What makes a nanobody fit an epsin domain

Target, an epsin domain from Pentapetalae: MEIHGHQKHVPWESYQRAAFEVDDYWRIVEILHQRLSKFDKKNWRVSYKALLLLEHLLTHGPLRISEEFLTDKHVIKETGNFEYIDERGFNWGLSIRKLSERISKLLENETFLKEERARARQLTSWD
Starting nanobody, with residues counted straight along the chain: QVQLQESGGGLVQAGSSLRLACAATGSRISFHVIGWYRQAPGKQRGMVAIILGETITEYADSVKGRFTISRDNAKNTVYLQMNSLKPEDTATYYCHAERFSIASGSLVDYEYWGQGTQVTVSS

Backbone model:
């Protein structure tokens, strides 16, 4: 018997795990809303990481997640106005603007969203 | 655990090209940020090139137009194509990756570093 962990019946702990996955979804959405709404030039990296996680969830997460963030469109676009070039010439402002523009397009264009999800899932599927 | 393993370094003449590769082993997870840093003797480790999310790239000024970062998600590998190498590019090159997650009500940043590969460019 291999260690594949096949459970032929669904114990109570398996239901708790599925409920945690649902709770994780809403917790993620809530935290992302908070981090997107609190853009702070001093702590711009917090918003930057939130945008990266959102972009990943839009392309790899449940399709409906885009509906949860339609109300954040204006703050996402506002974050793209951030300007910062570090001492080595990395244009973080431009990079964040590109990310914000991509996320806005994913949120606003259903065809583009579906195409990008298909591309992302095809490249990350293993078996 | 997740391990990053660099390859492709070496000793080359100025004007030459090299291609570095960084393979992730131990897990097939997606990284949200992946890139290359370098450290020359007596200097601090500095960012060279990064891929942000799926498509966005950024480069240090000193390598723009000469270096290209790319990713092959099917092979879980990131590449740095280095053209028109200069003696100033001599350094240990490190692969770096980040994965973000939500854990215990917080956005958590998991950071991974490779062991480094030496690039030496002689004049």
């Amino acid at each position: 018997m291999e260690i594949h962990g096949h459970q032929k019946h669904v114990p109570w702990e398996s239901y708790q795990r599925a409920a945690f996955e649902v709770d994780d979804y809403w917790r993620i959405v809530e935290i992302l809303h908070q981090r997107l709404s609190k853009f702070d030039k001093k702590n711009w990296r917090v918003s930057y990481k939130a945008l990266l996680l959102l972009e990943h969830l839009l392309t790899h997460g449940p399709l409906r997640i885009s509906e949860e963030f339609l109300t954040d469109k204006h703050v996402i676009k506002e974050t793209g106005n951030f300007e910062y070039i570090d001492e080595r010439g990395f244009n973080w402002g431009l990079s964040i603007r590109k990310l914000s523009e991509r996320i806005s397009k994913l949120l606003e264009n259903e065809t583009f969203l579906k195409e990008e999800r298909a591309r992302a899932r095809q490249l990350t599927s293993w078996d | 655990q997740v391990q990053l393993q660099e390859s492709g370094g070496g000793l080359v003449q100025a004007g030459s090209s090299l291609r570095l590769a960084c393979a992730a082993t131990g897990s097939r997870i997606s990284f949200h940020v992946i890139g290359w840093y370098r450290q020359a003797p007596g200097k601090q480790r500095g960012m060279v090139a990064i891929i942000l999310g799926e498509t966005i790239t950024e480069y240090a000024d000193s390598v723009k137009g000469r270096f290209t970062i790319s990713r092959d998600n099917a092979k879980n590998t990131v590449y740095l194509q280095m053209n028109s190498l200069k003696p100033e590019d001599t350094a240990t090159y490190y692969c770096h990756a980040e994965r973000f997650s939500i854990a215990s009500g917080s956005l958590v940043d998991y950071e991974y570093w490779g062991q480094g590969t030496q690039v030496t460019v002689s004049s």
Every structure and every binding effect described here is computed, and none has been measured.

1. Problem: The starting design is the current lead. In its CDR2, E54 sits against the target's E55, so two negative charges lie close together. In CDR3, S101 has no steady contact with the target. The first variant makes two swaps, E54→I and S101→V. What happens to binding?
Solution: The predicted effect is positive, and this variant becomes the current lead. I54 rests on the target's E55 and T59, and its backbone hydrogen-bonds to E55. V101 now reaches the target's Y15. Removing a negative charge beside E55 probably helps, though the two swaps came together and their shares can't be separated.

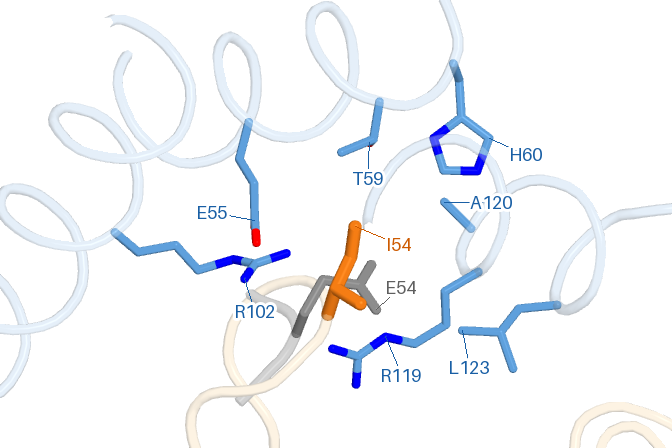
Close-up of E54→I, with the old side chain in gray, the new one in orange, and the target's E55, T59, H60, R102, R119, A120 and L123 in blue. The close-ups each come from a single predicted structure, whose polar contacts are dashed; the text follows the consensus of the predictions, so the two can differ.

2. Problem: This variant carries I29→L and S30→D in CDR1, I50→L in CDR2 and F100→W in CDR3. Before the change, I29, S30 and I50 make only faint contact with the target, while F100 lies against the target's K49 and L52. Does a larger aromatic ring at 100, with three changes elsewhere, help?
Solution: Computed binding goes down, and the current lead stays. W100 keeps K49 and L52 and adds a side-chain hydrogen bond to the backbone of K49. D30 hydrogen-bonds to the target's W12, and L50 touches F90. Against that, the binder's Q44 loses its hydrogen bond to the target's R88. The new local contacts look favorable, so they don't explain the result.

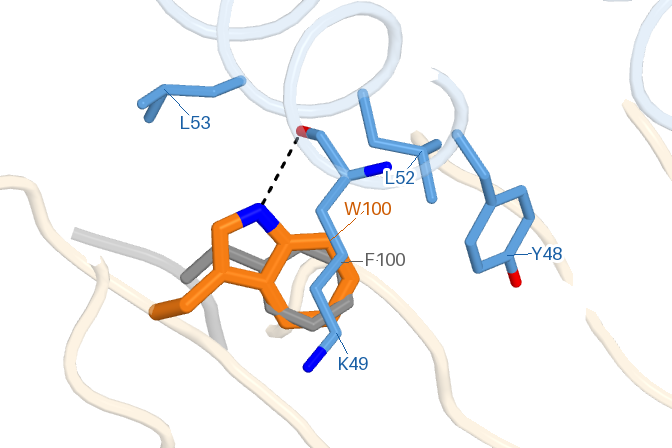
Close-up of F100→W beside the target's Y48, K49, L52 and L53.

3. Problem: Two CDR3 positions change, G105→Y and E111→L. G105 only brushes the target's I31 and R35, and E111 has no steady contact. Can a large aromatic side chain at 105 find something to hold?
Solution: It does find a surface, yet the variant comes out behind in the prediction and is not carried forward. Y105 lies on the target's R27 and I31, while L111 still touches nothing steadily. The contacts give no clear reason for the drop. Added contact area alone evidently does not guarantee a gain.

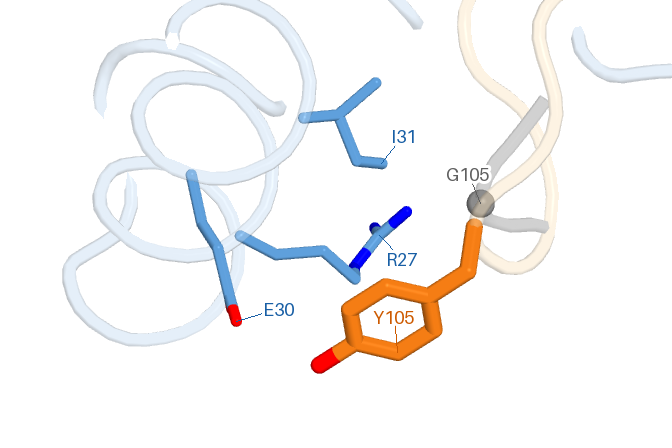
Close-up of G105→Y beside the target's R27, E30 and I31.

4. Problem: Four swaps arrive together: R28→S and I29→A in CDR1, I54→Q in CDR2 and Y110→F in CDR3. R28 and I29 are only marginally in contact. I54 covers the target's E55 and T59, and Y110 both stacks against and hydrogen-bonds to the target's Y15. How does the variant compare with the current lead?
Solution: It is predicted to bind more weakly, so the lead is unchanged. Q54 keeps E55 but lets go of T59. F110 loses Y15 and only grazes the target's Q7 and V10, while A29 settles on W12. Phenylalanine lacks tyrosine's hydroxyl, which may account for part of the loss, but four swaps share the outcome.

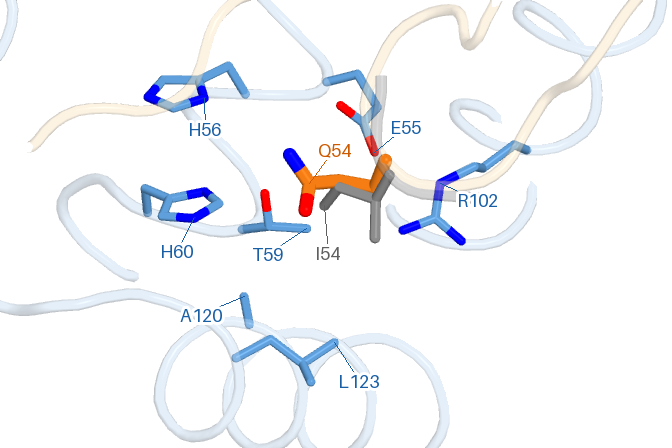
Close-up of I54→Q beside the target's E55, H56, T59, H60, R102, A120 and L123.

5. Problem: H32 in CDR1 lies on the target's L52, L53 and H56. L107 in CDR3 lies on the target's K49 and A50. This variant combines H32→N with L107→F. Is a smaller polar group at one site and a larger aromatic one at the other a good exchange?
Solution: Computed binding goes up, and both swaps are carried forward in a new current lead. The N32 side chain hydrogen-bonds to the backbone of the target's L52. F107 keeps K49 and A50 and adds R35 and L53. The larger ring likely helps by covering more of the target, although N32 may contribute as well.

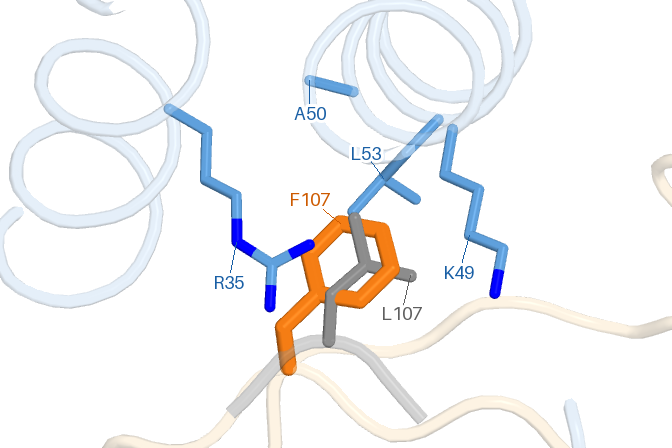
Close-up of L107→F beside the target's R35, K49, A50 and L53.

6. Problem: In CDR3, the R99 side chain hydrogen-bonds to the backbone of the target's W12 and lies against that residue. I102 is buried among the target's Y15, I28, I31, L32 and L53. What if both become tyrosine, R99→Y and I102→Y?
Solution: The predicted effect is strongly negative, and the current lead stands. The modelled pose shifts. Y99 still meets W12 but without the hydrogen bond, and Y102 keeps only Y15 and I31. Tyrosine is bulkier and more polar than isoleucine, so it may suit this greasy patch poorly, though the swap at 99 could share the blame.

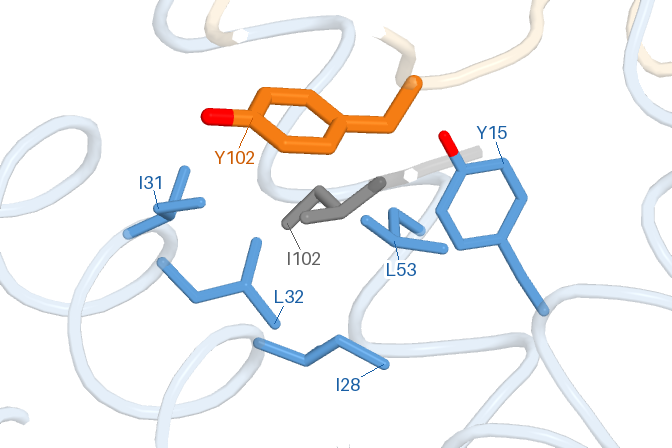
Close-up of I102→Y beside the target's Y15, I28, I31, L32 and L53.

7. Problem: E58 in CDR2 forms a salt bridge with the target's K98, hydrogen-bonds to S95 and touches F90. I102 holds the same greasy patch as before. The variant pairs E58→H with I102→L, the second a change between side chains of equal size. How much does it matter?
Solution: A great deal in the prediction, where the variant falls far behind and is dropped. The model gives no pose reliable enough to read new contacts from, so the cause stays open. Neither swap can be singled out.

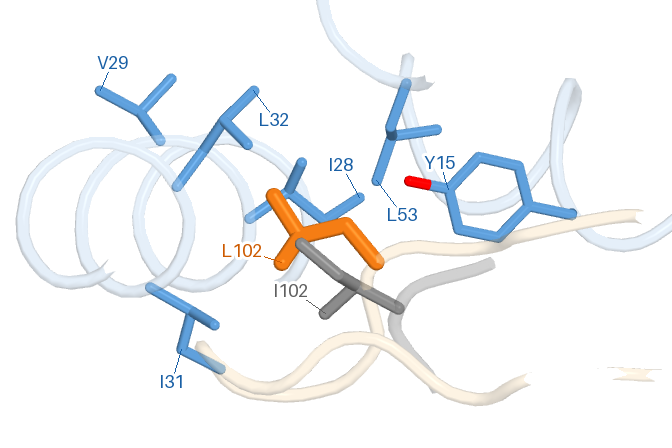
Close-up of I102→L, laid onto the earlier design's pose, beside the target's Y15, I28, V29, I31, L32 and L53.

8. Problem: Two CDR3 aromatics change, F100→L and F107→Y. F100 lies on the target's K49 and L52, and F107 covers R35, K49, A50 and L53. Can a smaller greasy group and an added hydroxyl do the same work?
Solution: Not according to the model, in which the variant binds more weakly than the current lead. L100 touches the target's L52 and L53, while Y107 touches I28, R35 and L53 and hydrogen-bonds to R35. Both positions give up K49, which may be part of the cost. The binder's N32 also loses its hydrogen bond to the target's L52.

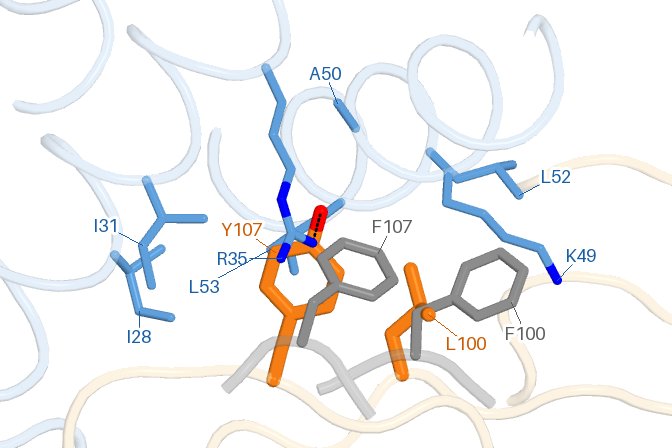
Close-up of F100→L and F107→Y beside the target's I28, I31, R35, K49, A50, L52 and L53.

9. Problem: G53 in CDR2 just grazes the target's L52 and E55, and nearby Y59 just grazes G89 and F90. The variant makes G53→K and Y59→Q. With the acidic E55 so close, does a positive charge at 53 pay off?
Solution: Computed binding falls sharply, and the lead is kept. K53 does lie on the target's E55 and H56 and hydrogen-bonds to H56. Yet the pose shifts, and N32 and I54 lose their hydrogen bonds to the target's L52 and E55. A long side chain where glycine had none may push neighbors out of place, though Y59→Q is also involved.

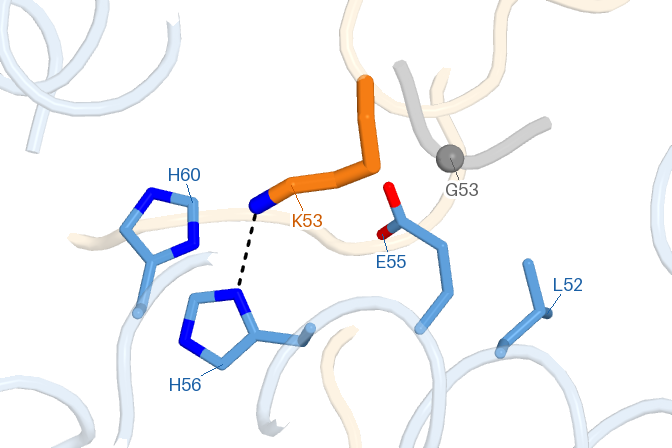
Close-up of G53→K beside the target's L52, E55, H56 and H60.

10. Problem: The next variant makes G53→H and also N32→A, which removes the side chain that hydrogen-bonds to the backbone of the target's L52. Can a histidine near E55 make up for that?
Solution: The variant comes out far behind in the prediction and is set aside. H53 hydrogen-bonds to the target's E55, and A32 rests on W12, but the pose shifts and I54 leaves E55 and T59 for L123. Alanine cannot replace asparagine's hydrogen bond, a plausible part of the loss. The added bulk at 53 may be another.

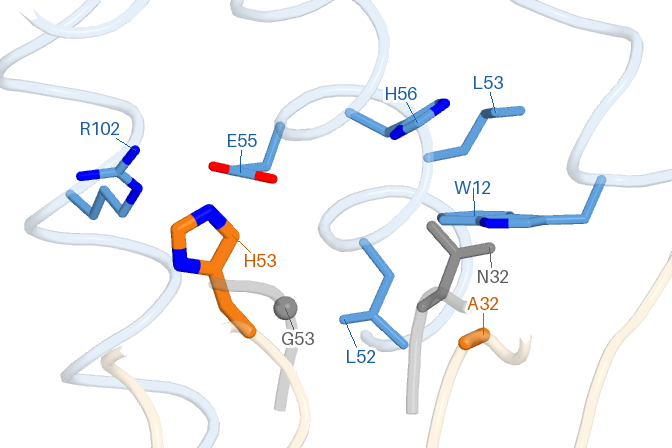
Close-up of N32→A and G53→H beside the target's W12, L52, L53, E55, H56 and R102.

11. Problem: The binder's L52, in CDR2, lies on the target's Y48, and I102 still fills its greasy patch. The variant makes L52→I and I102→W. Does the largest aromatic side chain gain by reaching further?
Solution: It reaches further, but the predicted effect is negative and the current lead remains. W102 touches the target's Y15, A18, D24, R27, I28 and I31 and hydrogen-bonds to D24, while I52 touches Y48, L52 and L99. The pose shifts, however, and I54 lets go of E55. Tryptophan may simply be too large for the space isoleucine fills.

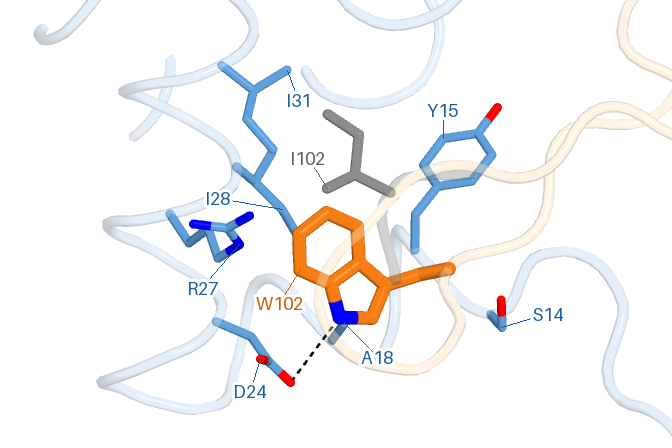
Close-up of I102→W beside the target's S14, Y15, A18, D24, R27, I28 and I31.

12. Problem: Four swaps come together: S27→R in CDR1, G53→D in CDR2, and R99→Q and S104→D in CDR3. S27 and G53 make slight contact, S104 makes none that lasts, and R99 hydrogen-bonds to the backbone of the target's W12. Where does the balance fall?
Solution: The variant is predicted to bind more weakly, and nothing is carried forward. R27 gains a salt bridge with the target's E13, but Q99 hardly meets W12 and D104 touches nothing. D53 sits beside E55, so like charges face each other, which probably hurts. The other swaps may matter too.

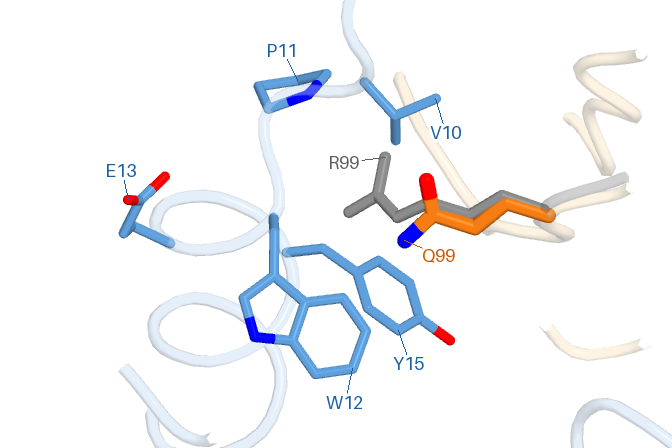
Close-up of R99→Q beside the target's V10, P11, W12, E13 and Y15.

13. Problem: This variant makes V33→A in CDR1, T55→V and E58→N in CDR2, and D109→S in CDR3. V33 and T55 have only light contacts. E58 has its salt bridge with the target's K98, and D109 has one with K49. Can the interface afford to lose both?
Solution: In the model it can: this variant comes out ahead and becomes the current lead. The N58 side chain hydrogen-bonds to S95 and to the backbone of N91, and it touches F90 and L94. S109 keeps a hydrogen bond to K49, and V55 now lies on R102 and R119. New polar and greasy contacts may outweigh the lost charge pairs, but no single swap can be credited.

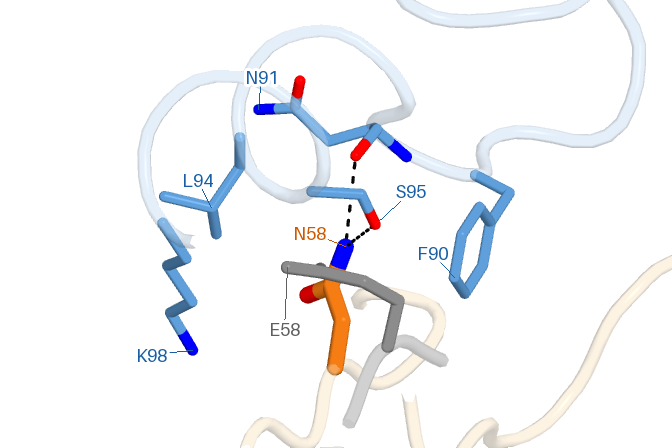
Close-up of E58→N beside the target's F90, N91, L94, S95 and K98.

14. Problem: N58 now has its two hydrogen bonds, and Y112 in CDR3 only brushes the target's H9. The variant makes N58→V and Y112→T. Are the hydrogen bonds at 58 essential?
Solution: Computed binding is essentially unchanged, so the current lead is retained. V58 gives up the hydrogen bonds but still lies on the target's F90 and S95, and T112 meets W12 in a shifted pose. Greasy contact may offset the lost polar ones, or T112 may be compensating.

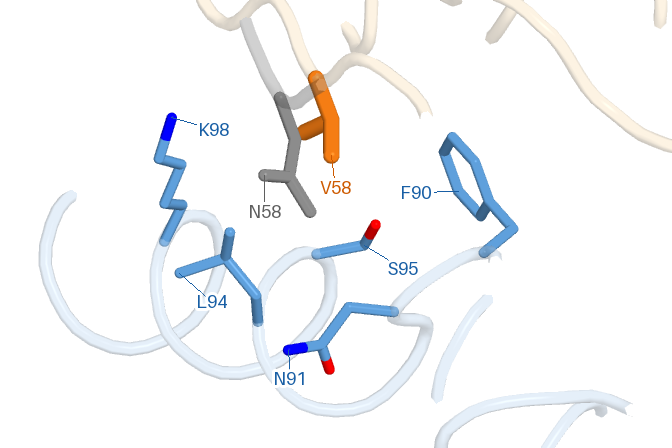
Close-up of N58→V beside the target's F90, N91, L94, S95 and K98.

15. Problem: Two CDR3 side chains shrink, V101→G and F107→L. V101 is only lightly in touch with the target's L53, while F107 spans R35, K49, A50 and L53. Is the full ring at 107 needed?
Solution: The prediction suggests so, since the variant falls behind the current lead. L107 holds only L53, and G101 touches nothing steadily. The smaller, non-aromatic side chain covers less of the target, a likely reason, though the loss at 101 may add to it.

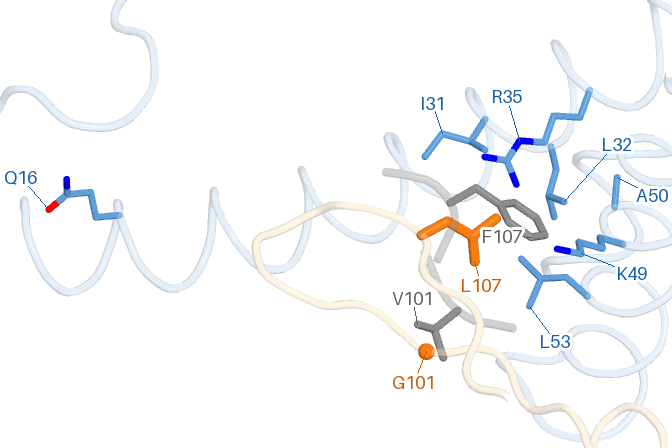
Close-up of V101→G and F107→L beside the target's Q16, I31, L32, R35, K49, A50 and L53.

The best design overall is the variant from paragraph 13, predicted to bind far more tightly than the starting nanobody: QVQLQESGGGLVQAGSSLRLACAATGSRISFNAIGWYRQAPGKQRGMVAIILGIVITNYADSVKGRFTISRDNAKNTVYLQMNSLKPEDTATYYCHAERFVIASGSFVSYEYWGQGTQVTVSS

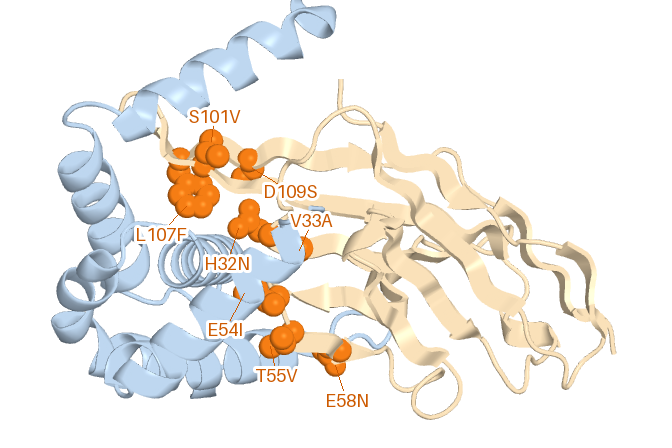
The whole final complex, with the target in pale blue, the binder in pale orange, and the side chains that differ from the start as orange spheres.

Problem: What does this target want from a binder?
Solution: The predictions favor a greasy, aromatic CDR3 supported by a well-fitted CDR2. Position 102 wants isoleucine against the target's I28, I31 and L53; tyrosine, leucine and tryptophan all came in variants that lost. Phenylalanine is favored at 100 and 107, where it lies near K49, and the alternatives tried in its place fell behind. Arginine at 99 also outlasted tyrosine and glutamine.

In CDR2, position 54 favors isoleucine over glutamate or glutamine, and acidic groups facing E55 are best avoided. Position 53 should stay glycine, since lysine, histidine and aspartate all accompanied losses. Position 58 accepts asparagine or valine about equally, beside F90 and S95. Valine at 55 and serine at 109 arrived in a winning group, so their own value is unproven. In CDR1, asparagine at 32 looks useful for its hydrogen bond to L52, with the same caution.

Most swaps were tried in company, so these are leanings rather than rules. The broadest lesson is that a new contact is worth little if making it shifts the pose or costs the contacts around it.